Researcher: The target is a cupin domain-containing protein from Pseudomonadota.

Target sequence: MADKVHIVRAEQTKEFKDTVTHPWNPANVVAGTQLARNVGLERLRVNVVRVPPNGAASVYHTHQTEEEWLYVLEGKGVIEIDDHEYFLSPGDFAGFPAGSAPRQLRNPFSEPLICLQGGENQAVDITDFPRMGKRMYRHGDTVEVYDTADAEEIAPADLDEVVTTSWRRSLARDRG

Starting minibinder: DDDDDGRRLQVEAVLNEETGILTLYAAMYDLDDPTDPNPLKKYRANVKGYTPEEIKEAFKDLLAQVFDDFFK

Here is the predicted structure of the unmutated complex.
């Protein structure tokens, strides 16, 4: 029986061996190490990430069901939240409740930006990309992306009436 | 004096030599309210093709704008 791994040492993260390019924005190239995954956490994401000069960690987005946070270890950055931008410096923390304002972390400066980045890792997540008009659903290993222009908003009260009516009609036919 | 307003001005300057855009990022923080979200402002000039002396004058002009905005 193999022993569980509980500790990731800093030497293991120094080279930032994983590199990710965002499929919709090639300027979003980050390197990082998945700390939580390496010790078997399944409900939390915790990564050490490096955002190069002139890079971005993500596309402007919000998570509708997962809380997300970041903590600056080294360097400086600019985070856009809604329509405002804010400096981030070493020791700063930014946290985002589920469904909160969309955001994007950028590094417009000359030194690498190094952060802890984390959040929930739920069985299903919904991520909105408001500037692209897209919504992403992740369930298990499946990721699906939809154009929000195709969505129809239905009021919950209207939905309850439709379901109730259908159920009553079904019961009446069974009696007959 | 101990009655200072407790404010910190942060200014960061970036020259993108490929595009020629000089940007100053500036924000003022109230040190008595550490949760106050103080958004930054950006100040830009296109200095493509400028001599070093011309770039320095553009920088001074941008910094003057920062001071005018935050020290009114």
């Amino acid at each position: 029986m193999a022993d569980k791994v509980h500790i990731v040492r800093a030497e293991q993260t120094k080279e930032f061996k994983d590199t990710v390019t965002h499929p919709w924005n090639p300027a979003n190239v980050v390197a990082g190490t998945q700390l939580a995954r390496n010790v078997g956490l399944e409900r939390l994401r915790v990564n050490v990430v490096r955002v190069p000069p002139n890079g971005a960690a993500s596309v402007y987005h919000t998570h509708q069901t997962e809380e997300e946070w970041l903590y600056v270890l080294e360097g400086k950055g600019v985070i856009e939240i809604d329509d405002h931008e804010y400096f981030l410096s070493p020791g700063d923390f930014a946290g985002f409740p589920a469904g909160s304002a969309p955001r994007q972390l950028r590094n417009p400066f000359s030194e690498p930006l190094i952060c802890l980045q984390g959040g929930e890792n739920q069985a299903v997540d919904i991520t909105d990309f408001p500037r692209m008009g897209k919504r992403m659903y992740r369930h298990g290993d499946t990721v699906e992306v939809y154009d929000t222009a195709d969505a129809e908003e239905i009021a919950p009260a209207d939905l309850d009436e439709v379901v109730t009516t259908s159920w009553r009609r079904s019961l009446a036919r069974d009696r007959g | 004096d101990d009655d200072d307003d407790g404010r910190r001005l942060q200014v960061e300057a970036v020259l993108n030599e490929e595009t020629g855009i000089l940007t100053l990022y500036a924000a003022m923080y109230d040190l008595d309210d550490p949760t106050d979200p103080n958004p930054l402002k950006k100040y830009r000039a296109n200095v493509k093709g400028y001599t070093p002396e011309e770039i320095k004058e553009a920088f001074k002009d941008l910094l003057a704008q920062v001071f005018d905005d935050f020290f009114k």

Modeller: All the structures and binding outcomes here are computed estimates, and none has been measured.

Researcher: What happens to binding when the binder carries E12D and Y25F?

Modeller: Predicted binding deteriorates sharply, so the starting design remains the reference. There, binder E12 forms a salt bridge with target K76 and touches F87 and F109, while binder Y25 lies against target V78, F87, P108 and F109. The variant cannot be placed reliably, and either the shorter acid or the missing hydroxyl could be responsible.

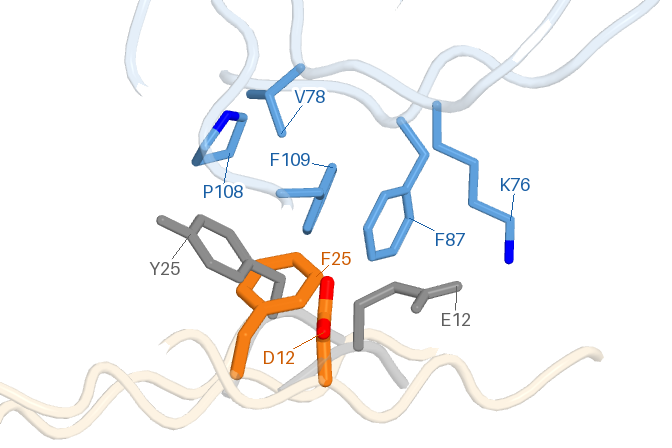
E12D and Y25F laid onto the reference pose, with old side chains gray, new ones orange, and target K76, V78, F87, P108 and F109 blue. Each close-up shows one of several predicted models, with close polar atoms joined by dashes; a bond that most other predictions lack is treated as absent in the text.

Researcher: Would Q10R, V14A and N38P make it bind any differently?

Modeller: Yes, more strongly in the prediction, and this becomes the reference. On the binder's first strand, R10 keeps glutamine's contact with target F87 and adds a hydrogen bond to S89. Binder A14 meets target P108 as well as F109, while loop residue 38 stays peripheral. Arginine's longer reach may help, but its effect isn't isolated.

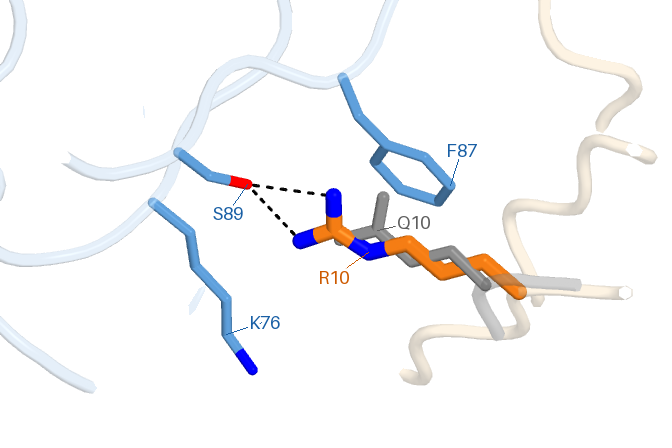
Q10R with target K76, F87 and S89.

Researcher: Would one anticipate weaker binding from R10M, E12F and Y29H?

Modeller: Yes, much weaker binding is anticipated, and the reference stands. No dependable pose emerges. Methionine cannot reproduce arginine's hydrogen bond to target S89, nor phenylalanine the salt bridge to K76, which may explain the drop. Binder Y29 only grazes target F87 in the reference.

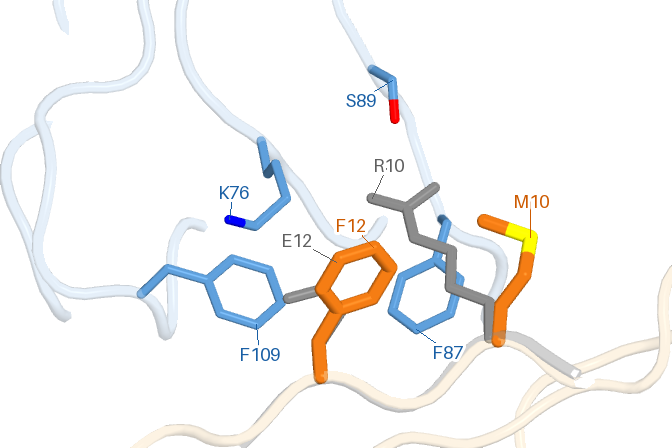
E12F and R10M with target K76, F87, S89 and F109.

Researcher: Sort E12D with A13P and Y29F: stronger binder, weaker binder, or no change?

Modeller: No predicted change, so these aren't kept. Binder D12 retains the salt bridge to target K76, P13 skims target F109 as alanine does, and F29 sits more fully against target F87. The shorter acid is tolerated here, which casts suspicion on Y25F in the first variant.

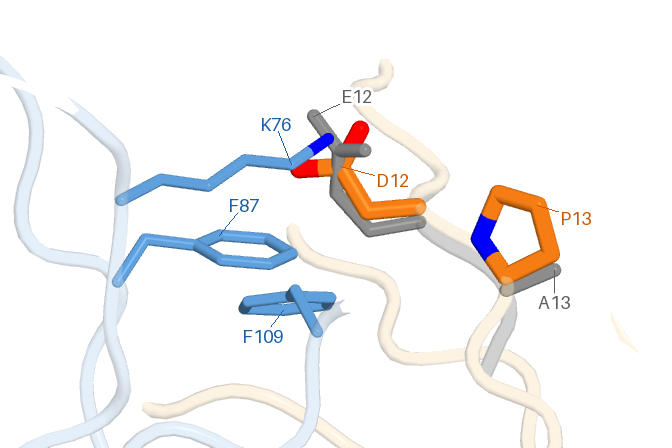
E12D and A13P with target K76, F87 and F109.

Researcher: Any binding benefit from P37I and L40I?

Modeller: Yes, a predicted benefit, making this the reference. In the binder's loop, I37 rests against target Y86, which the reference's proline hardly reaches. Binder I40 preserves leucine's contacts with target V78, E85, Y86 and F87, including the backbone hydrogen bond to E85. Better hydrophobic cover of Y86 is a plausible cause, though either mutation could contribute.

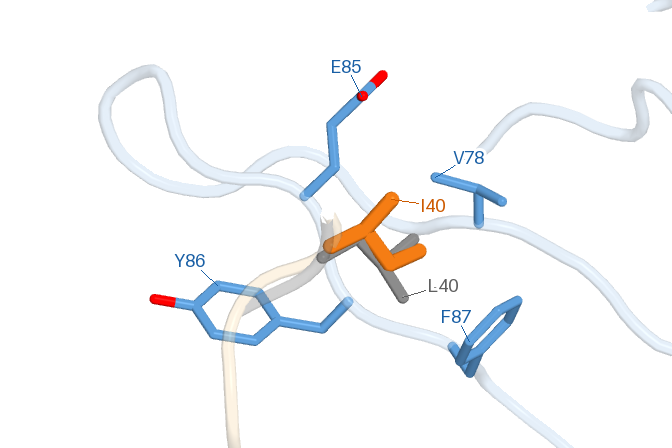
L40I with target V78, E85, Y86 and F87.

Researcher: Evaluate R10E, E12Q and P39K: better, worse, or equivalent?

Modeller: Equivalent, as modelled, and the reference is unchanged. The hydrogen bond to target S89 goes, and the salt bridge to target K76 passes from binder position 12 to E10. Binder Q12 still touches target K76, F87 and F109, and K39 keeps proline's contacts with target H84 and Y86. Neighbours on the same strand face can apparently trade the acidic role.

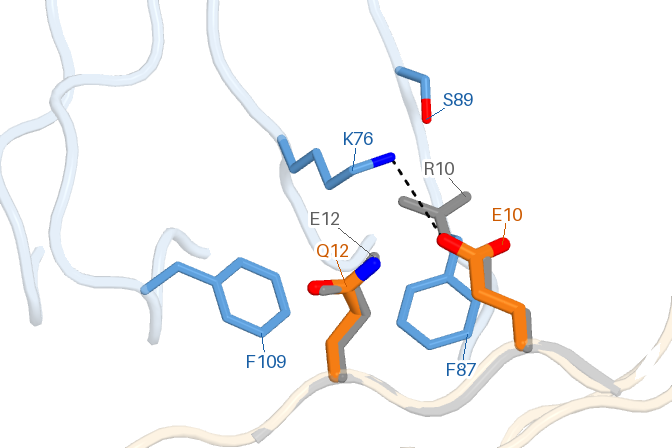
E12Q and R10E with target K76, F87, S89 and F109.

Researcher: What happens with Y25V and K42E?

Modeller: Binding is predicted to deteriorate greatly, with no trustworthy pose, so both are dropped. Valine probably cannot span the hydrophobic target patch under binder Y25. On the binder's third strand, K42 pairs with target E85, which glutamate could repel, even with target R106 nearby.

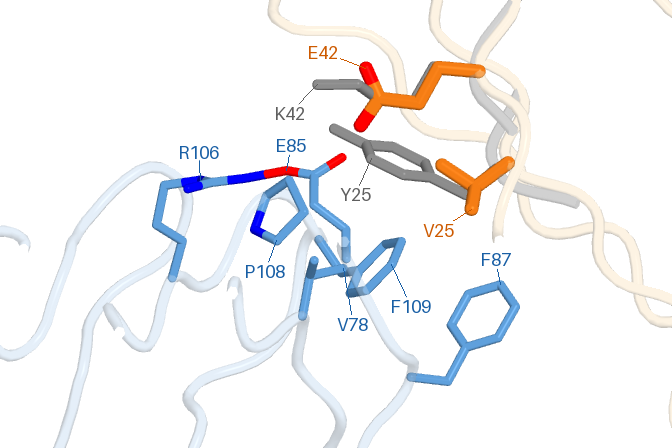
Y25V and K42E laid onto the reference pose, with target V78, E85, F87, R106, P108 and F109.

Researcher: Would A14Y, N16S and P38Q leave it binding differently?

Modeller: Yes, far more weakly by prediction, so the reference stays. Where alanine brushes target P108 and F109, binder Y14 hydrogen-bonds to target N54 and touches S110. Binder S16 loses a faint contact with N54, and Q38 remains marginal. Meanwhile, binder Y25 loses its packing against target V78, as does K42 against target E85. The bulky tyrosine may gain peripheral contacts by disturbing central ones.

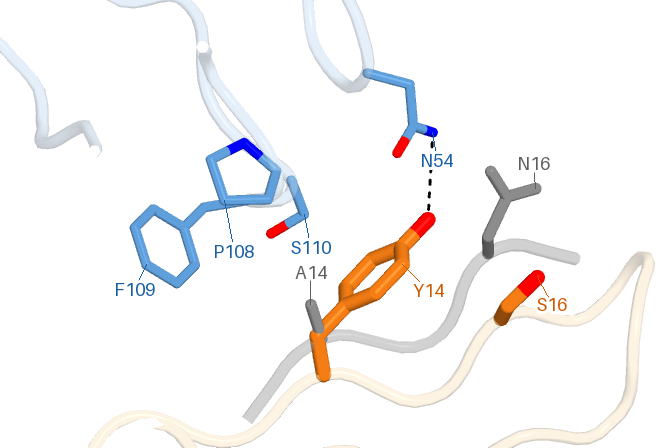
A14Y and N16S with target N54, P108, F109 and S110.

Researcher: Would one anticipate weaker binding from R7Y and K72N?

Modeller: No, better binding is anticipated, and this becomes the reference. Neither binder position, 7 on the first strand or 72 at the chain's end, holds a steady target contact before or after. Binder P39 even loses its packing against target Y86. The contacts don't explain this gain.

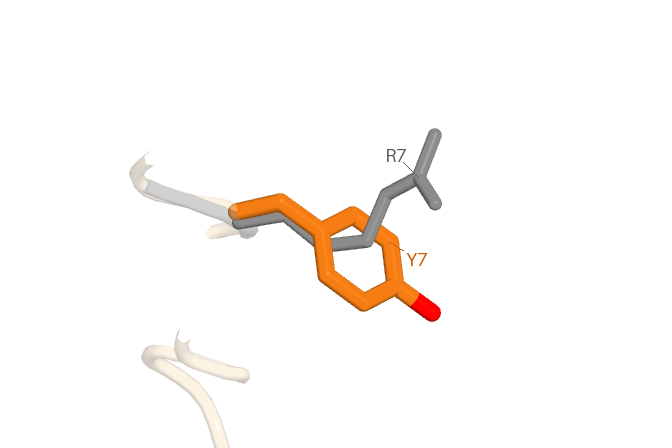
R7Y, with no target residue close enough to draw.

Researcher: Sort Y25F with P39H and I40N: stronger, weaker, or no change?

Modeller: Much weaker, as computed, with no reliable placement, so none is kept. Binder P39 is marginal in the reference, but I40N puts a polar amide where isoleucine meets target V78, Y86 and F87, plausibly a poor match. Binder Y25 also loses its hydroxyl again, so the cause remains ambiguous.

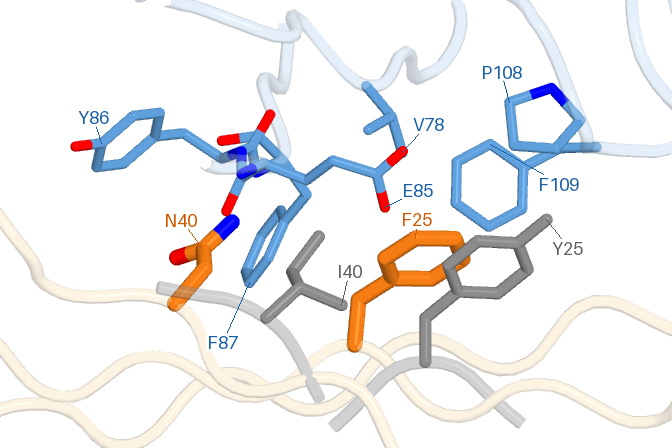
Y25F and I40N with target V78, E85, Y86, F87, P108 and F109.

Researcher: Any benefit from Y50K and K56A?

Modeller: No predicted benefit and no harm, so the reference holds. Binder loop position 50 and helix position 56 stay off the interface. Binder A14 settles against target P108, with no evident advantage.

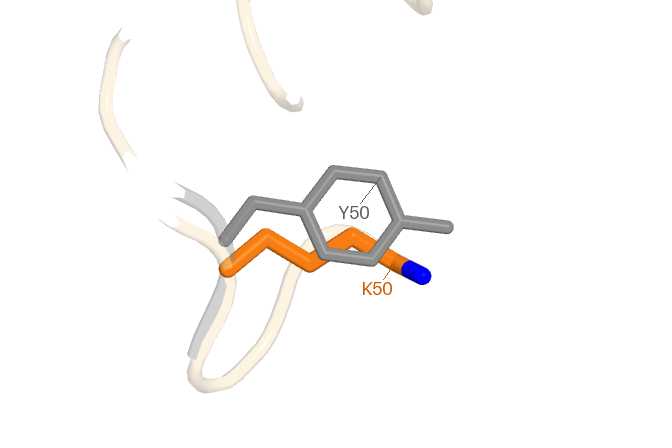
Y50K, with no target residue close enough to draw.

Researcher: Evaluate D3S and D4K: better, worse, or equivalent?

Modeller: A far worse binder in the prediction, and it is set aside. Both aspartates lie in the binder's acidic opening loop without lasting target contacts, yet the variant has no convincing pose. Reduced negative charge might matter, but the contacts offer no explanation.

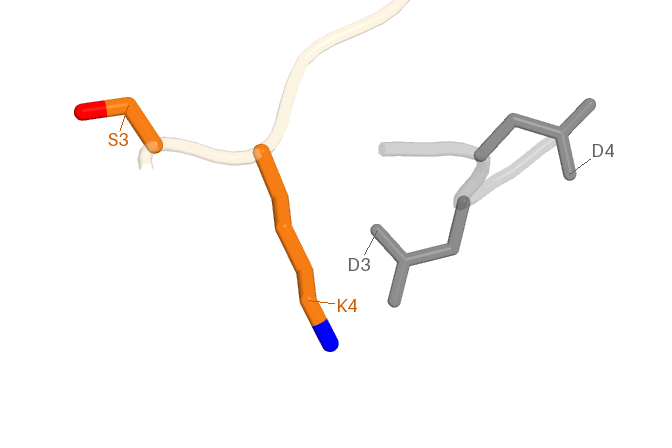
D3S and D4K laid onto the reference pose, with no target residue close enough to draw.

Researcher: What happens when the binder carries N16T and Y25S?

Modeller: Expected binding falls steeply and the pose becomes uncertain, so the reference stays. Binder N16 only skims target N54, whereas Y25, on the second strand, covers target V78, F87, P108 and F109. Exchanging that ring for a small polar serine seems the likelier cause.

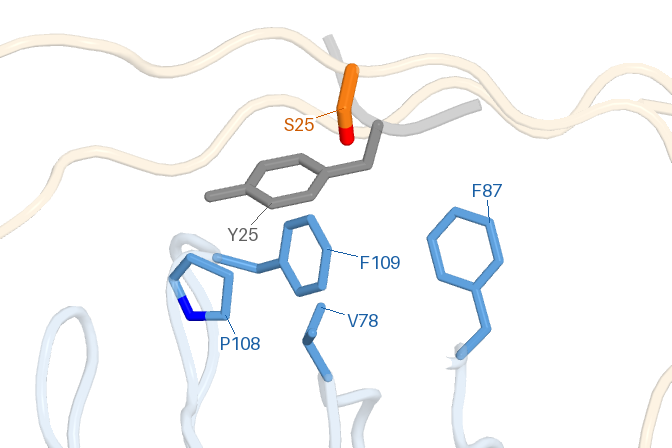
Y25S laid onto the reference pose, with target V78, F87, P108 and F109.

Researcher: Would K42S and K56A make it bind any differently?

Modeller: No, predicted binding is essentially the same, and neither is carried forward. Binder S42 gives up the salt bridge and scarcely reaches target E85, A56 stays off the interface, and A14 gains contact with target P108. Removing lysine also removes a positive charge near target R106, which may offset the lost attraction.

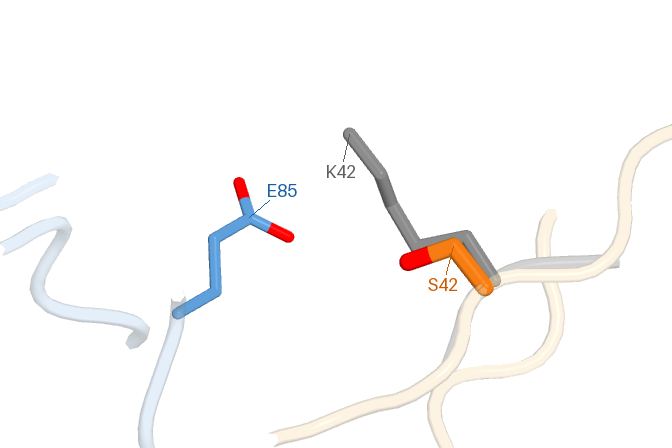
K42S with target E85.

Researcher: Would one anticipate weaker binding from L31I, K42S and F71L?

Modeller: No, comparable binding is anticipated, leaving the reference in place. Here binder S42 replaces the salt bridge with a hydrogen bond to target E85, and A14 again meets target P108. Binder positions 31, in a loop, and 71, in the helix, have no steady contacts either way. The salt bridge again looks dispensable.

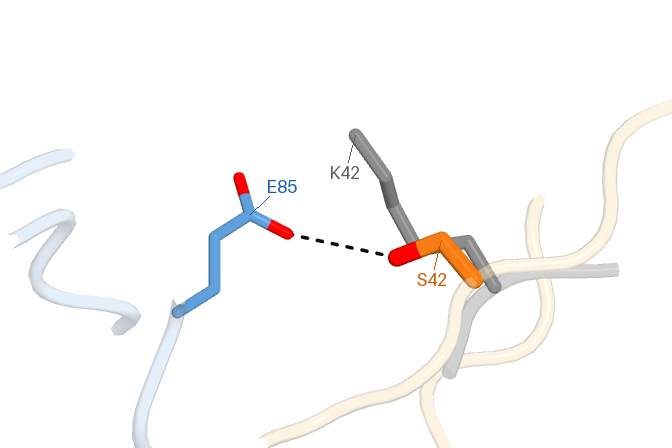
K42S with target E85.

Researcher: Sort Y29N with K42M: stronger, weaker, or no change?

Modeller: Much weaker by prediction, so both are dropped. On the binder's second strand, N29 loses tyrosine's light touch on target F87. Binder M42 lies against target E85 without a salt bridge, and P39 regains contact with target Y86. Since serine is tolerated at 42, the missing bridge alone seems insufficient. A nonpolar group beside E85, or losing the ring at 29, may be the cost.

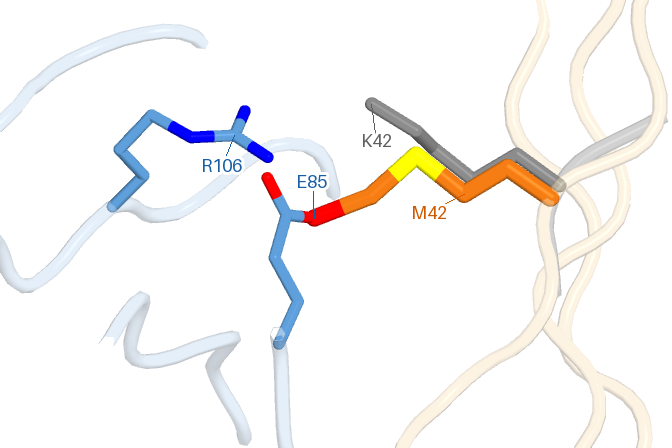
K42M with target E85 and R106.

Researcher: Which design is best overall?

Modeller: The one carrying R7Y, Q10R, V14A, P37I, N38P, L40I and K72N. It is predicted to bind far better than the start, with a confidently modelled interface.

Final sequence: DDDDDGYRLRVEAALNEETGILTLYAAMYDLDDPTDIPPIKKYRANVKGYTPEEIKEAFKDLLAQVFDDFFN

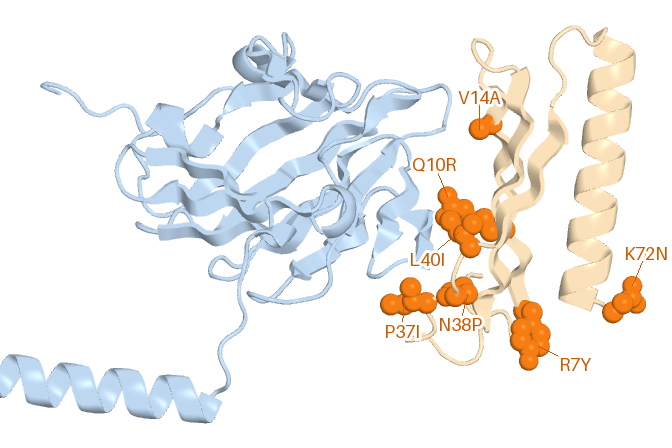
The final complex, with the target pale blue, the binder pale orange, and side chains that differ from the start as orange spheres.

Researcher: What does this target want from a binder?

Modeller: The predictions favor covering target V78, Y86, F87, P108 and F109, using binder tyrosine at 25, alanine at 27 and isoleucines at 37 and 40, with the backbone of 40 hydrogen-bonded to target E85. Around that patch, they favor binder arginine at 10 for target S89 and an acid at 12 for target K76, although an acid at 10 with glutamine at 12 also serves. Binder position 42 accepts lysine or serine beside target E85. R7Y with K72N is favored for reasons the contacts don't reveal.

The predictions argue against replacing binder Y25, since every variant doing so fares far worse, even with phenylalanine. They also disfavor nonpolar residues at both 10 and 12, tyrosine at 14, asparagine at 40, glutamate at 42, Y29N with K42M, and losing the aspartates at 3 and 4. These mutations all come in combinations, so blame on any single one remains an inference.